Substitutions in a minibinder against a Clostridium DUF3846 protein

Target, a DUF3846 domain-containing protein from Clostridium: MKTLIRFKFSPDTNIFKEGIYNLTDLGAFLENSLYEAQNVSQNKIANVLIFDEDYTLIQSIKLNPNCPKYTLASLKSTYKVVIIGDGDVYISKKQE

Starting minibinder, 86 residues: RRKMKFKLIAKREFDDDDVTISIYRASVDGETFFLFAFRNKKPRRVSILVIKADDDNEDYLYASIDDADDFSEEDFEEVLDEYLDQ

The two are predicted to dock like this:
Amino acid sequence: MKTLIRFKFSPDTNIFKEGIYNLTDLGAFLENSLYEAQNVSQNKIANVLIFDEDYTLIQSIKLNPNCPKYTLASLKSTYKVVIIGDGDVYISKKQE
Amino acid sequence: RRKMKFKLIAKREFDDDDVTISIYRASVDGETFFLFAFRNKKPRRVSILVIKADDDNEDYLYASIDDADDFSEEDFEEVLDEYLDQ
């Protein structure tokens, strides 16, 4: 039986797997706030891609296992965030 | 001439945007690529983006088809062939 892998996420954990997300999915409600992404898996790679409302690729980041936190582009409600790969991506609001 | 296999790895519809995003993994000559298909209702358009899985994603190909409702495997093959011939 083949099915599309449905990603489950929890705002309490803020860890996301491969999938296609908007701001609501990430718990990243506030526009123009900065967020960080980190691959917290031990040996898997994850790519994070951000597309604007016209589906122009505005950011693409390869996250190696156990990488440091990387700052994402400022997110807007019309943007989409895509995670590809088997990594576990921790997304948190950047403290300023 | 190239043998290409495409596997859907994720697909999602966004009702508030009238948008469908599909992500395919492609294998060609032992290398892996990702294809992103964006199906819009406003404007009526299908867009396809190709990136190579092992790159930092600075090298990509974007193609769009206005006044289209969907894409086909032939569309994927054409876009990926164009990427590979650069």

The site lies mostly on the target's strands, where Ile20, Leu49, Phe51, Val82 and Ile84 form a hydrophobic surface, with target Asp25, Tyr55, Ser60 and Lys80 offering polar groups. All structures and binding effects here are computed estimates that experiments would have to confirm. Below, residues are the binder's unless assigned to the target, and the parent is the best design so far.

1. Does I9K/F14W cost us anything in binding? Yes, the predicted loss is large. In the parent, Ile9 grazes target Glu18 and Ile84, while Phe14 rests on target Ile20, Asn22 and Lys80. Tryptophan may be too bulky there, but the mutant cannot be placed reliably on the target, so the cause stays open.

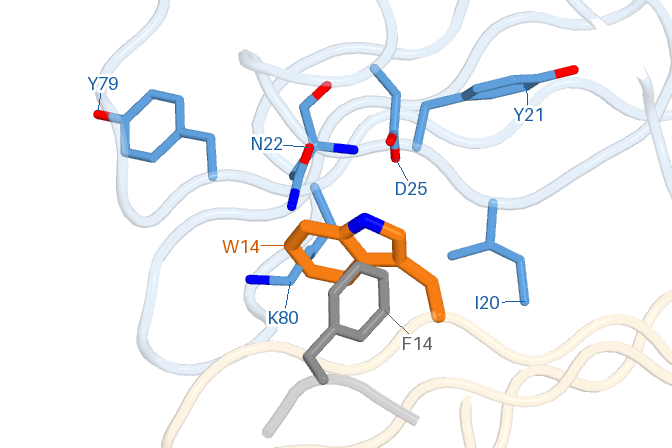
F14W laid onto the parent's pose near target Ile20, Asn22 and Lys80, with the old side chain gray, the new one orange and target residues blue. In every panel, a dashed line is a polar contact in that particular model; the text goes by what most predictions agree on, which may be fewer bonds.

2. Does L49K/D66N make the association less stable? No, it is predicted to become more stable, and this mutant becomes the parent. Leu49 lay against target Phe51, whereas Lys49 only brushes target Phe51, Tyr55 and Thr56. Position 66 has no lasting contact either way, and Asn57 loses its hydrogen bond to target Ser60. These contacts do not explain the gain.

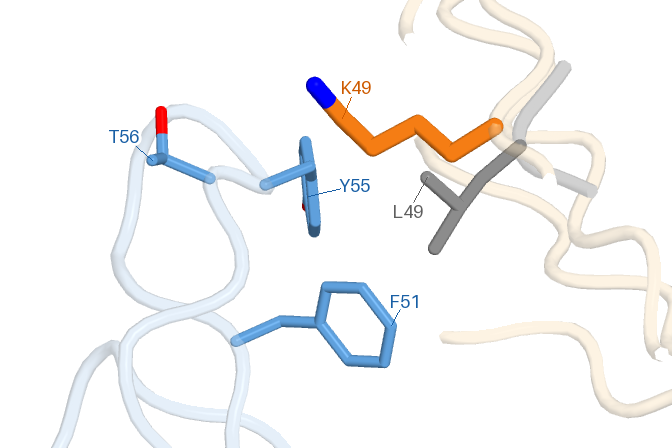
L49K beside target Phe51, Tyr55 and Thr56.

3. Would you expect F34Q/F38M/N40S to help the binder engage? No, it should greatly hinder engagement. The parent's Phe34 covers target Ile84, Phe38 meets target Phe51 and Tyr55, and Asn40 skims that tyrosine. No dependable pose emerges for the mutant. Removing two rings from the third strand probably sacrifices hydrophobic packing.

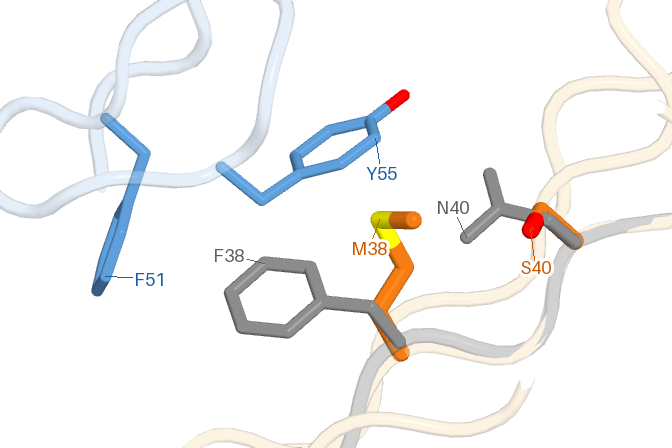
F38M/N40S laid onto the parent's pose by target Phe51 and Tyr55.

4. Would the I9V/E58V mutant outcompete the parent? Yes, it is predicted to, and both substitutions carry forward. Val9 keeps Ile9's contact with target Glu18 and adds target Ile84. Loop residue Glu58 had no steady partner, but Val58 settles against target Leu57 and Gln59. Extra nonpolar contact at either position could account for the gain.

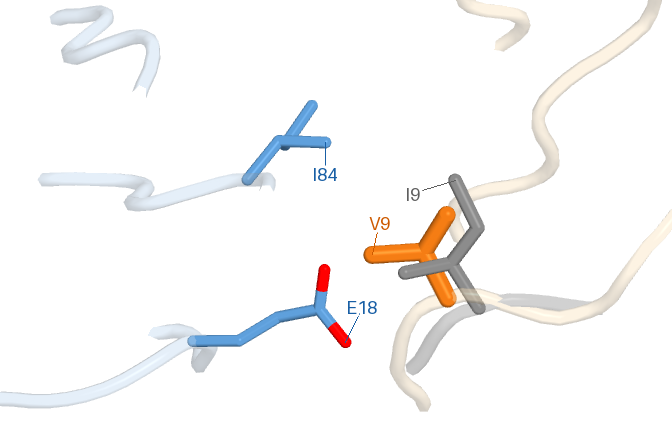
I9V with target Glu18 and Ile84.

5. Is the interaction likely to be reinforced by R12E/D17E? No, it is predicted to be badly undermined. Arg12 formed a salt bridge with target Asp25 and a hydrogen bond to the backbone of target Ile20. Glu12 gives up both and pairs with target Arg6 instead. Glu17, despite keeping its charge, loses Asp17's salt bridge to target Lys80. The new pairing apparently cannot compensate.

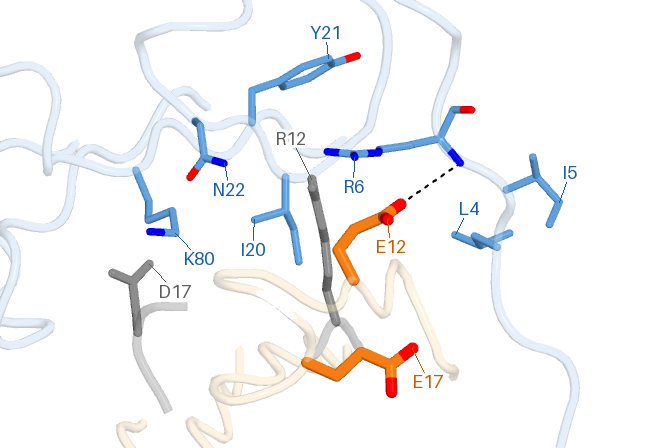
R12E/D17E among target Arg6, Ile20 and Lys80.

6. Does F34L/F36L cost us binding? Yes, much of the computed binding is lost. Phe34 reached target Asn47 and Ile84, but Leu34 keeps only the latter. Phe36 spanned target Leu49, Phe51 and Ile84, but Leu36 meets only target Phe51. Leucine is still hydrophobic, so the breadth of the rings seems to matter.

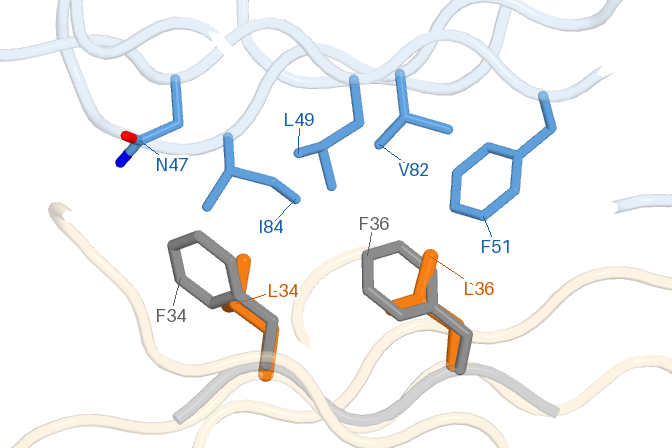
F34L/F36L facing target Asn47, Leu49, Phe51 and Ile84.

7. Does I23M/D56E destabilize the association? Yes, the modelled association is far less stable. Met23 retains Ile23's contacts with target Val82 and Ile84 but leaves target Ile20. Glu56 loses Asp56's light touch on target Ser60, Ile61 and Lys62. Val9 and Phe36 also slip off target Ile84, suggesting disturbed packing despite some new contacts elsewhere.

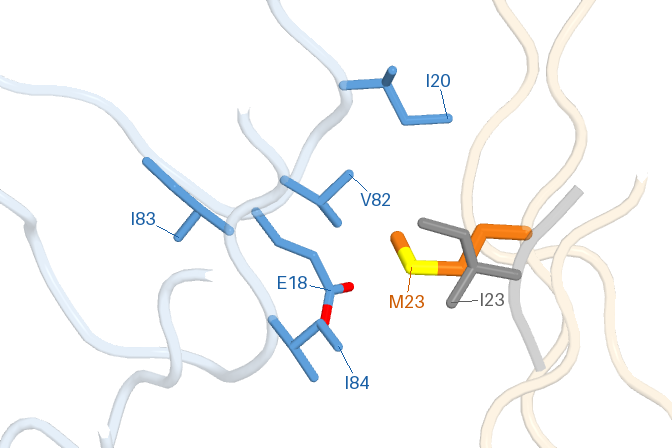
I23M near target Ile20, Val82 and Ile84.

8. Should A10S/R12H/F36M help the binder engage? No, engagement is expected to suffer severely. Ala10 and Arg12 both lay on target Ile20, and Phe36 on target Leu49, Phe51 and Ile84. Serine adds polarity, histidine lacks arginine's reach and dependable charge, and methionine has no ring. Any could contribute, since the mutant's placement is too uncertain to tell.

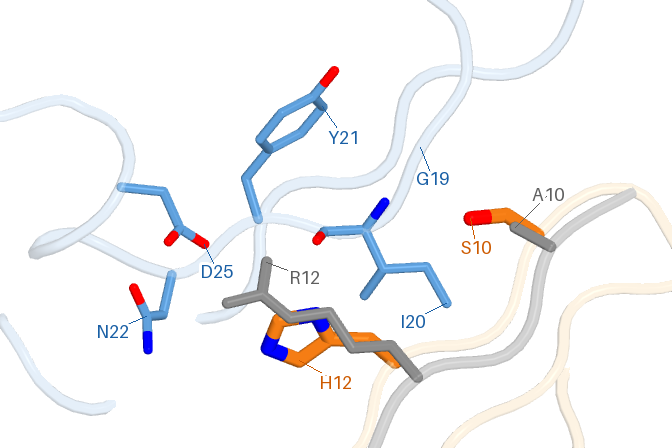
A10S/R12H laid onto the parent's pose near target Gly19, Ile20 and Asp25.

9. Would I21V/V58M beat the parent to the target? No, it is predicted to lose by a wide margin. Ile21 touched target Ile20 and Lys80, and the shorter Val21 no longer reaches the lysine. Met58 adds target Ile58 to Val58's contacts, while Val9 leaves target Ile84 and Phe34 leaves target Asn47. The lost packing may outweigh the additions.

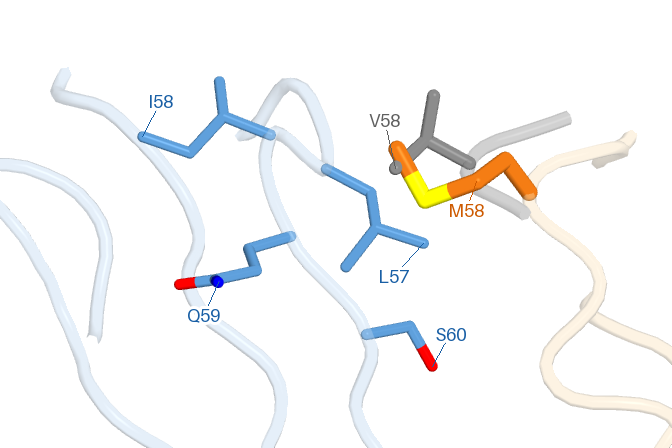
V58M alongside target Leu57, Ile58 and Gln59.

10. Is F14L/F36L likely to reinforce the interaction? No, the prediction is a much weaker one. Leu14 gives up Phe14's hold on target Ile20 and Asn22, lying against target Tyr55 and Lys80. Leu36 loses target Ile84, and Asp17's salt bridge to target Lys80 disappears. Leucine again looks a poor replacement for a ring, though neither substitution is tested alone.

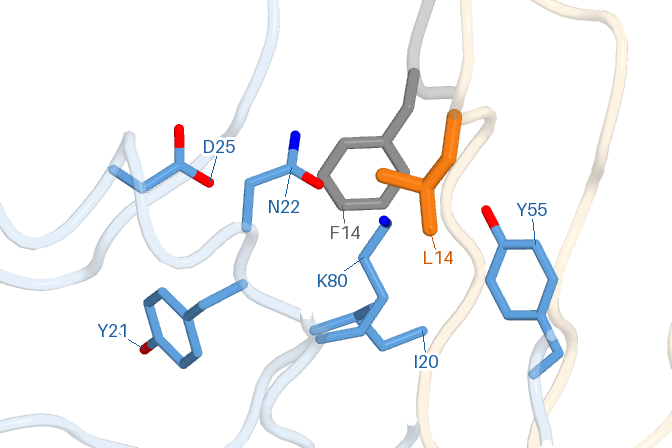
F14L amid target Ile20, Asn22, Tyr55 and Lys80.

11. Is there a binding cost to R12E/Y60S? Yes, predicted binding falls. Glu12 still touches target Ile20 but lacks arginine's backbone hydrogen bond and its salt bridge to target Asp25, which a negative side chain would tend to repel. Ser60 loses Tyr60's contact with target Leu57. Both losses plausibly contribute.

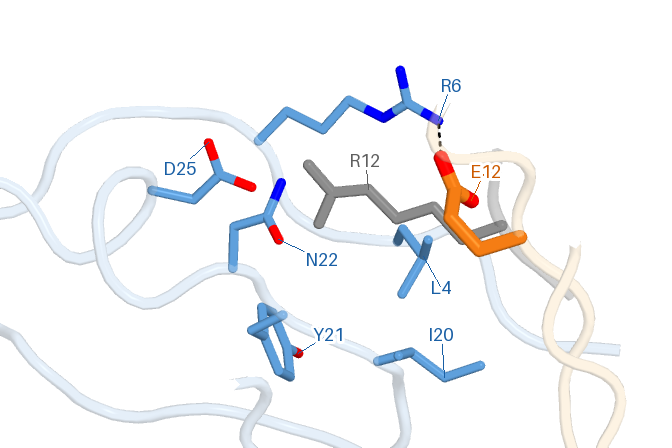
R12E near target Arg6, Ile20 and Asp25.

12. Does R12N/A53Y make the complex less stable? Yes, its computed stability drops sharply. Asn12 preserves the hydrogen bond to the backbone of target Ile20 but, being neutral, forms no salt bridge with target Asp25. Tyr53 leans on target Asn47, where Ala53 made a backbone hydrogen bond. Asp17 also loses its bridge to target Lys80, so weaker polar anchoring is a likely cause.

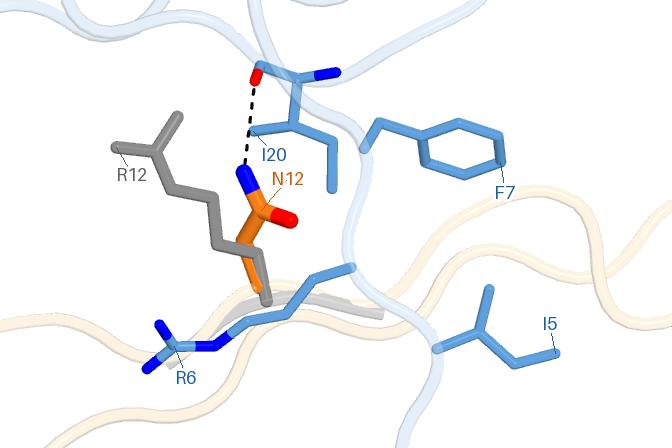
R12N, with the parent laid onto the mutant's pose, near target Arg6, Phe7 and Ile20.

13. Would you expect I21D/V58Q/Y60Q to aid engagement? No, it should be a major hindrance. Asp21 trades Ile21's packing against target Ile20 and Lys80 for a salt bridge to that lysine. Gln58 loses Val58's contacts with target Leu57 and Gln59, while Gln60 stays on target Leu57. A new charge pair seems not to repay the lost hydrophobic contact.

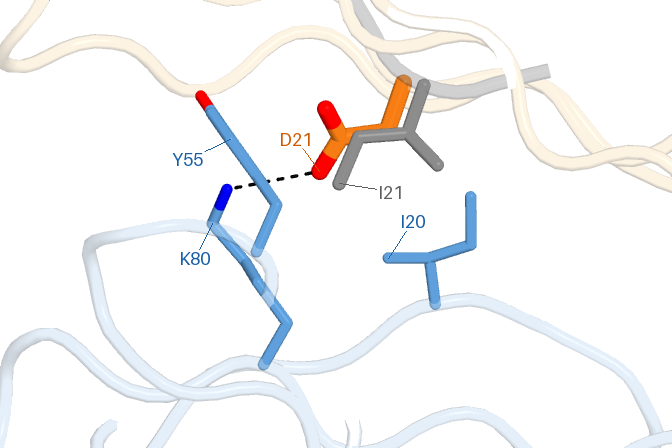
I21D with target Ile20, Tyr55 and Lys80.

14. Would the I23A/I51K/F76L mutant outcompete the parent? Yes, the prediction favors it, and it becomes the parent. Lys51 keeps Ile51's contact with target Leu57 and adds a hydrogen bond to target Ser60, as suits a long chain with a polar tip. Ala23 retains little of Ile23's packing on target Ile20, Val82 and Ile84, but Phe34 gains target Leu49 and Phe36 gains target Val82, perhaps because alanine leaves room. Helix position 76 stays off the interface. No single substitution can be credited.

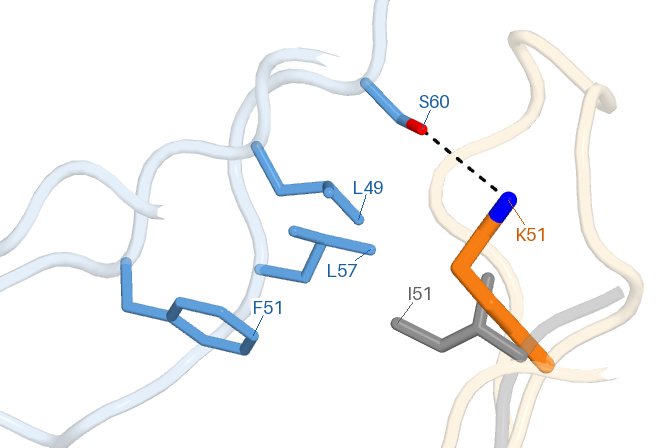
I51K beside target Leu57 and Ser60.

15. Is the interaction likely to be strengthened by F14Y/N57Y? No, it is predicted to weaken. Tyr14 adds hydrogen bonds to target Asp25 and the backbone of target Asn22, but loses Phe14's contact with target Tyr21. Tyr57, like Asn57, only skims the region of target Ser60. The contacts offer no clear explanation, though burying a hydroxyl can cost more than its bonds return.

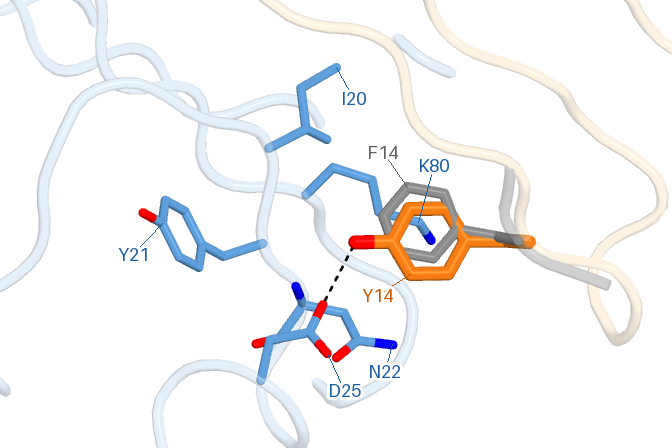
F14Y among target Tyr21, Asn22 and Asp25.

16. Does K11E/R12K cost us anything? No, predicted binding holds about level, and the parent is kept. Position 11 hardly meets target Ile20 with either charge. Lys12 loses arginine's backbone hydrogen bond yet still lies on target Ile20 and pairs with target Asp25. Although Asp54 and Asp55 also lose hydrogen bonds, a long, positive side chain at 12 appears to preserve what matters there.

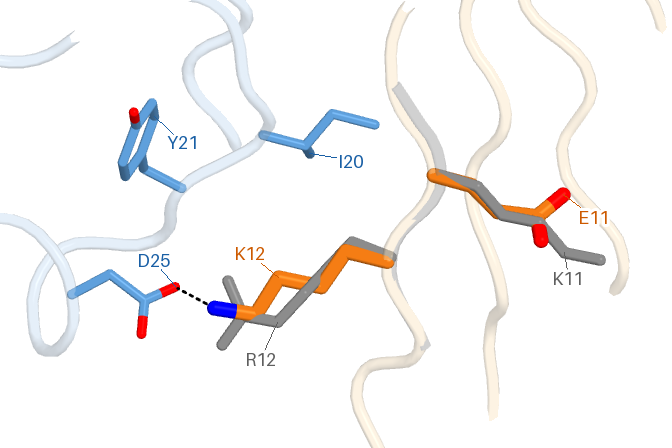
K11E/R12K near target Ile20, Tyr21 and Asp25.

The best design overall is mutant 14, which carries I9V/I23A/L49K/I51K/E58V/D66N/F76L and is predicted to bind far better than the start: RRKMKFKLVAKREFDDDDVTISAYRASVDGETFFLFAFRNKKPRRVSIKVKKADDDNVDYLYASINDADDFSEEDLEEVLDEYLDQ

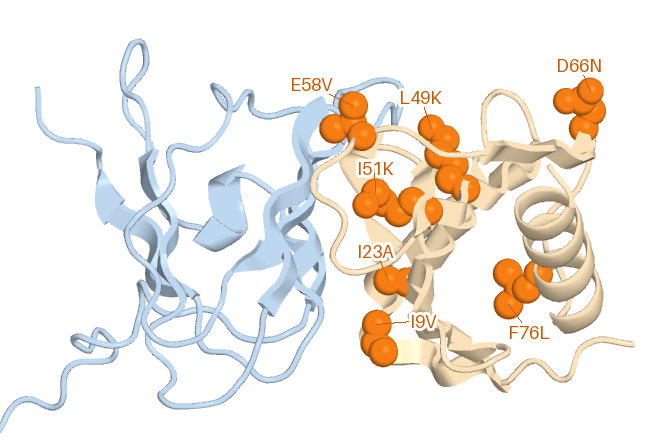
The final complex, with the target pale blue, the binder pale orange and side chains that differ from the start as orange spheres.

The predictions favor a broad hydrophobic face, with phenylalanines at 34, 36 and 38 covering target Leu49, Phe51, Tyr55, Val82 and Ile84, and with Phe14 and Ile21 against target Ile20 and Lys80. Around it, they favor arginine or lysine at 12 for target Asp25, aspartate at 17 for target Lys80, and lysine at 51 for target Leu57 and Ser60. Val9, Val58 and Tyr60 extend the packing, while position 23 can be small.

Because the substitutions came in groups, the cautions are inferences too: avoid replacing the interface phenylalanines, removing the positive charge at 12, or making 21 shorter or charged. In these models, a new hydrogen bond or salt bridge is no guarantee of improvement when existing packing is given up.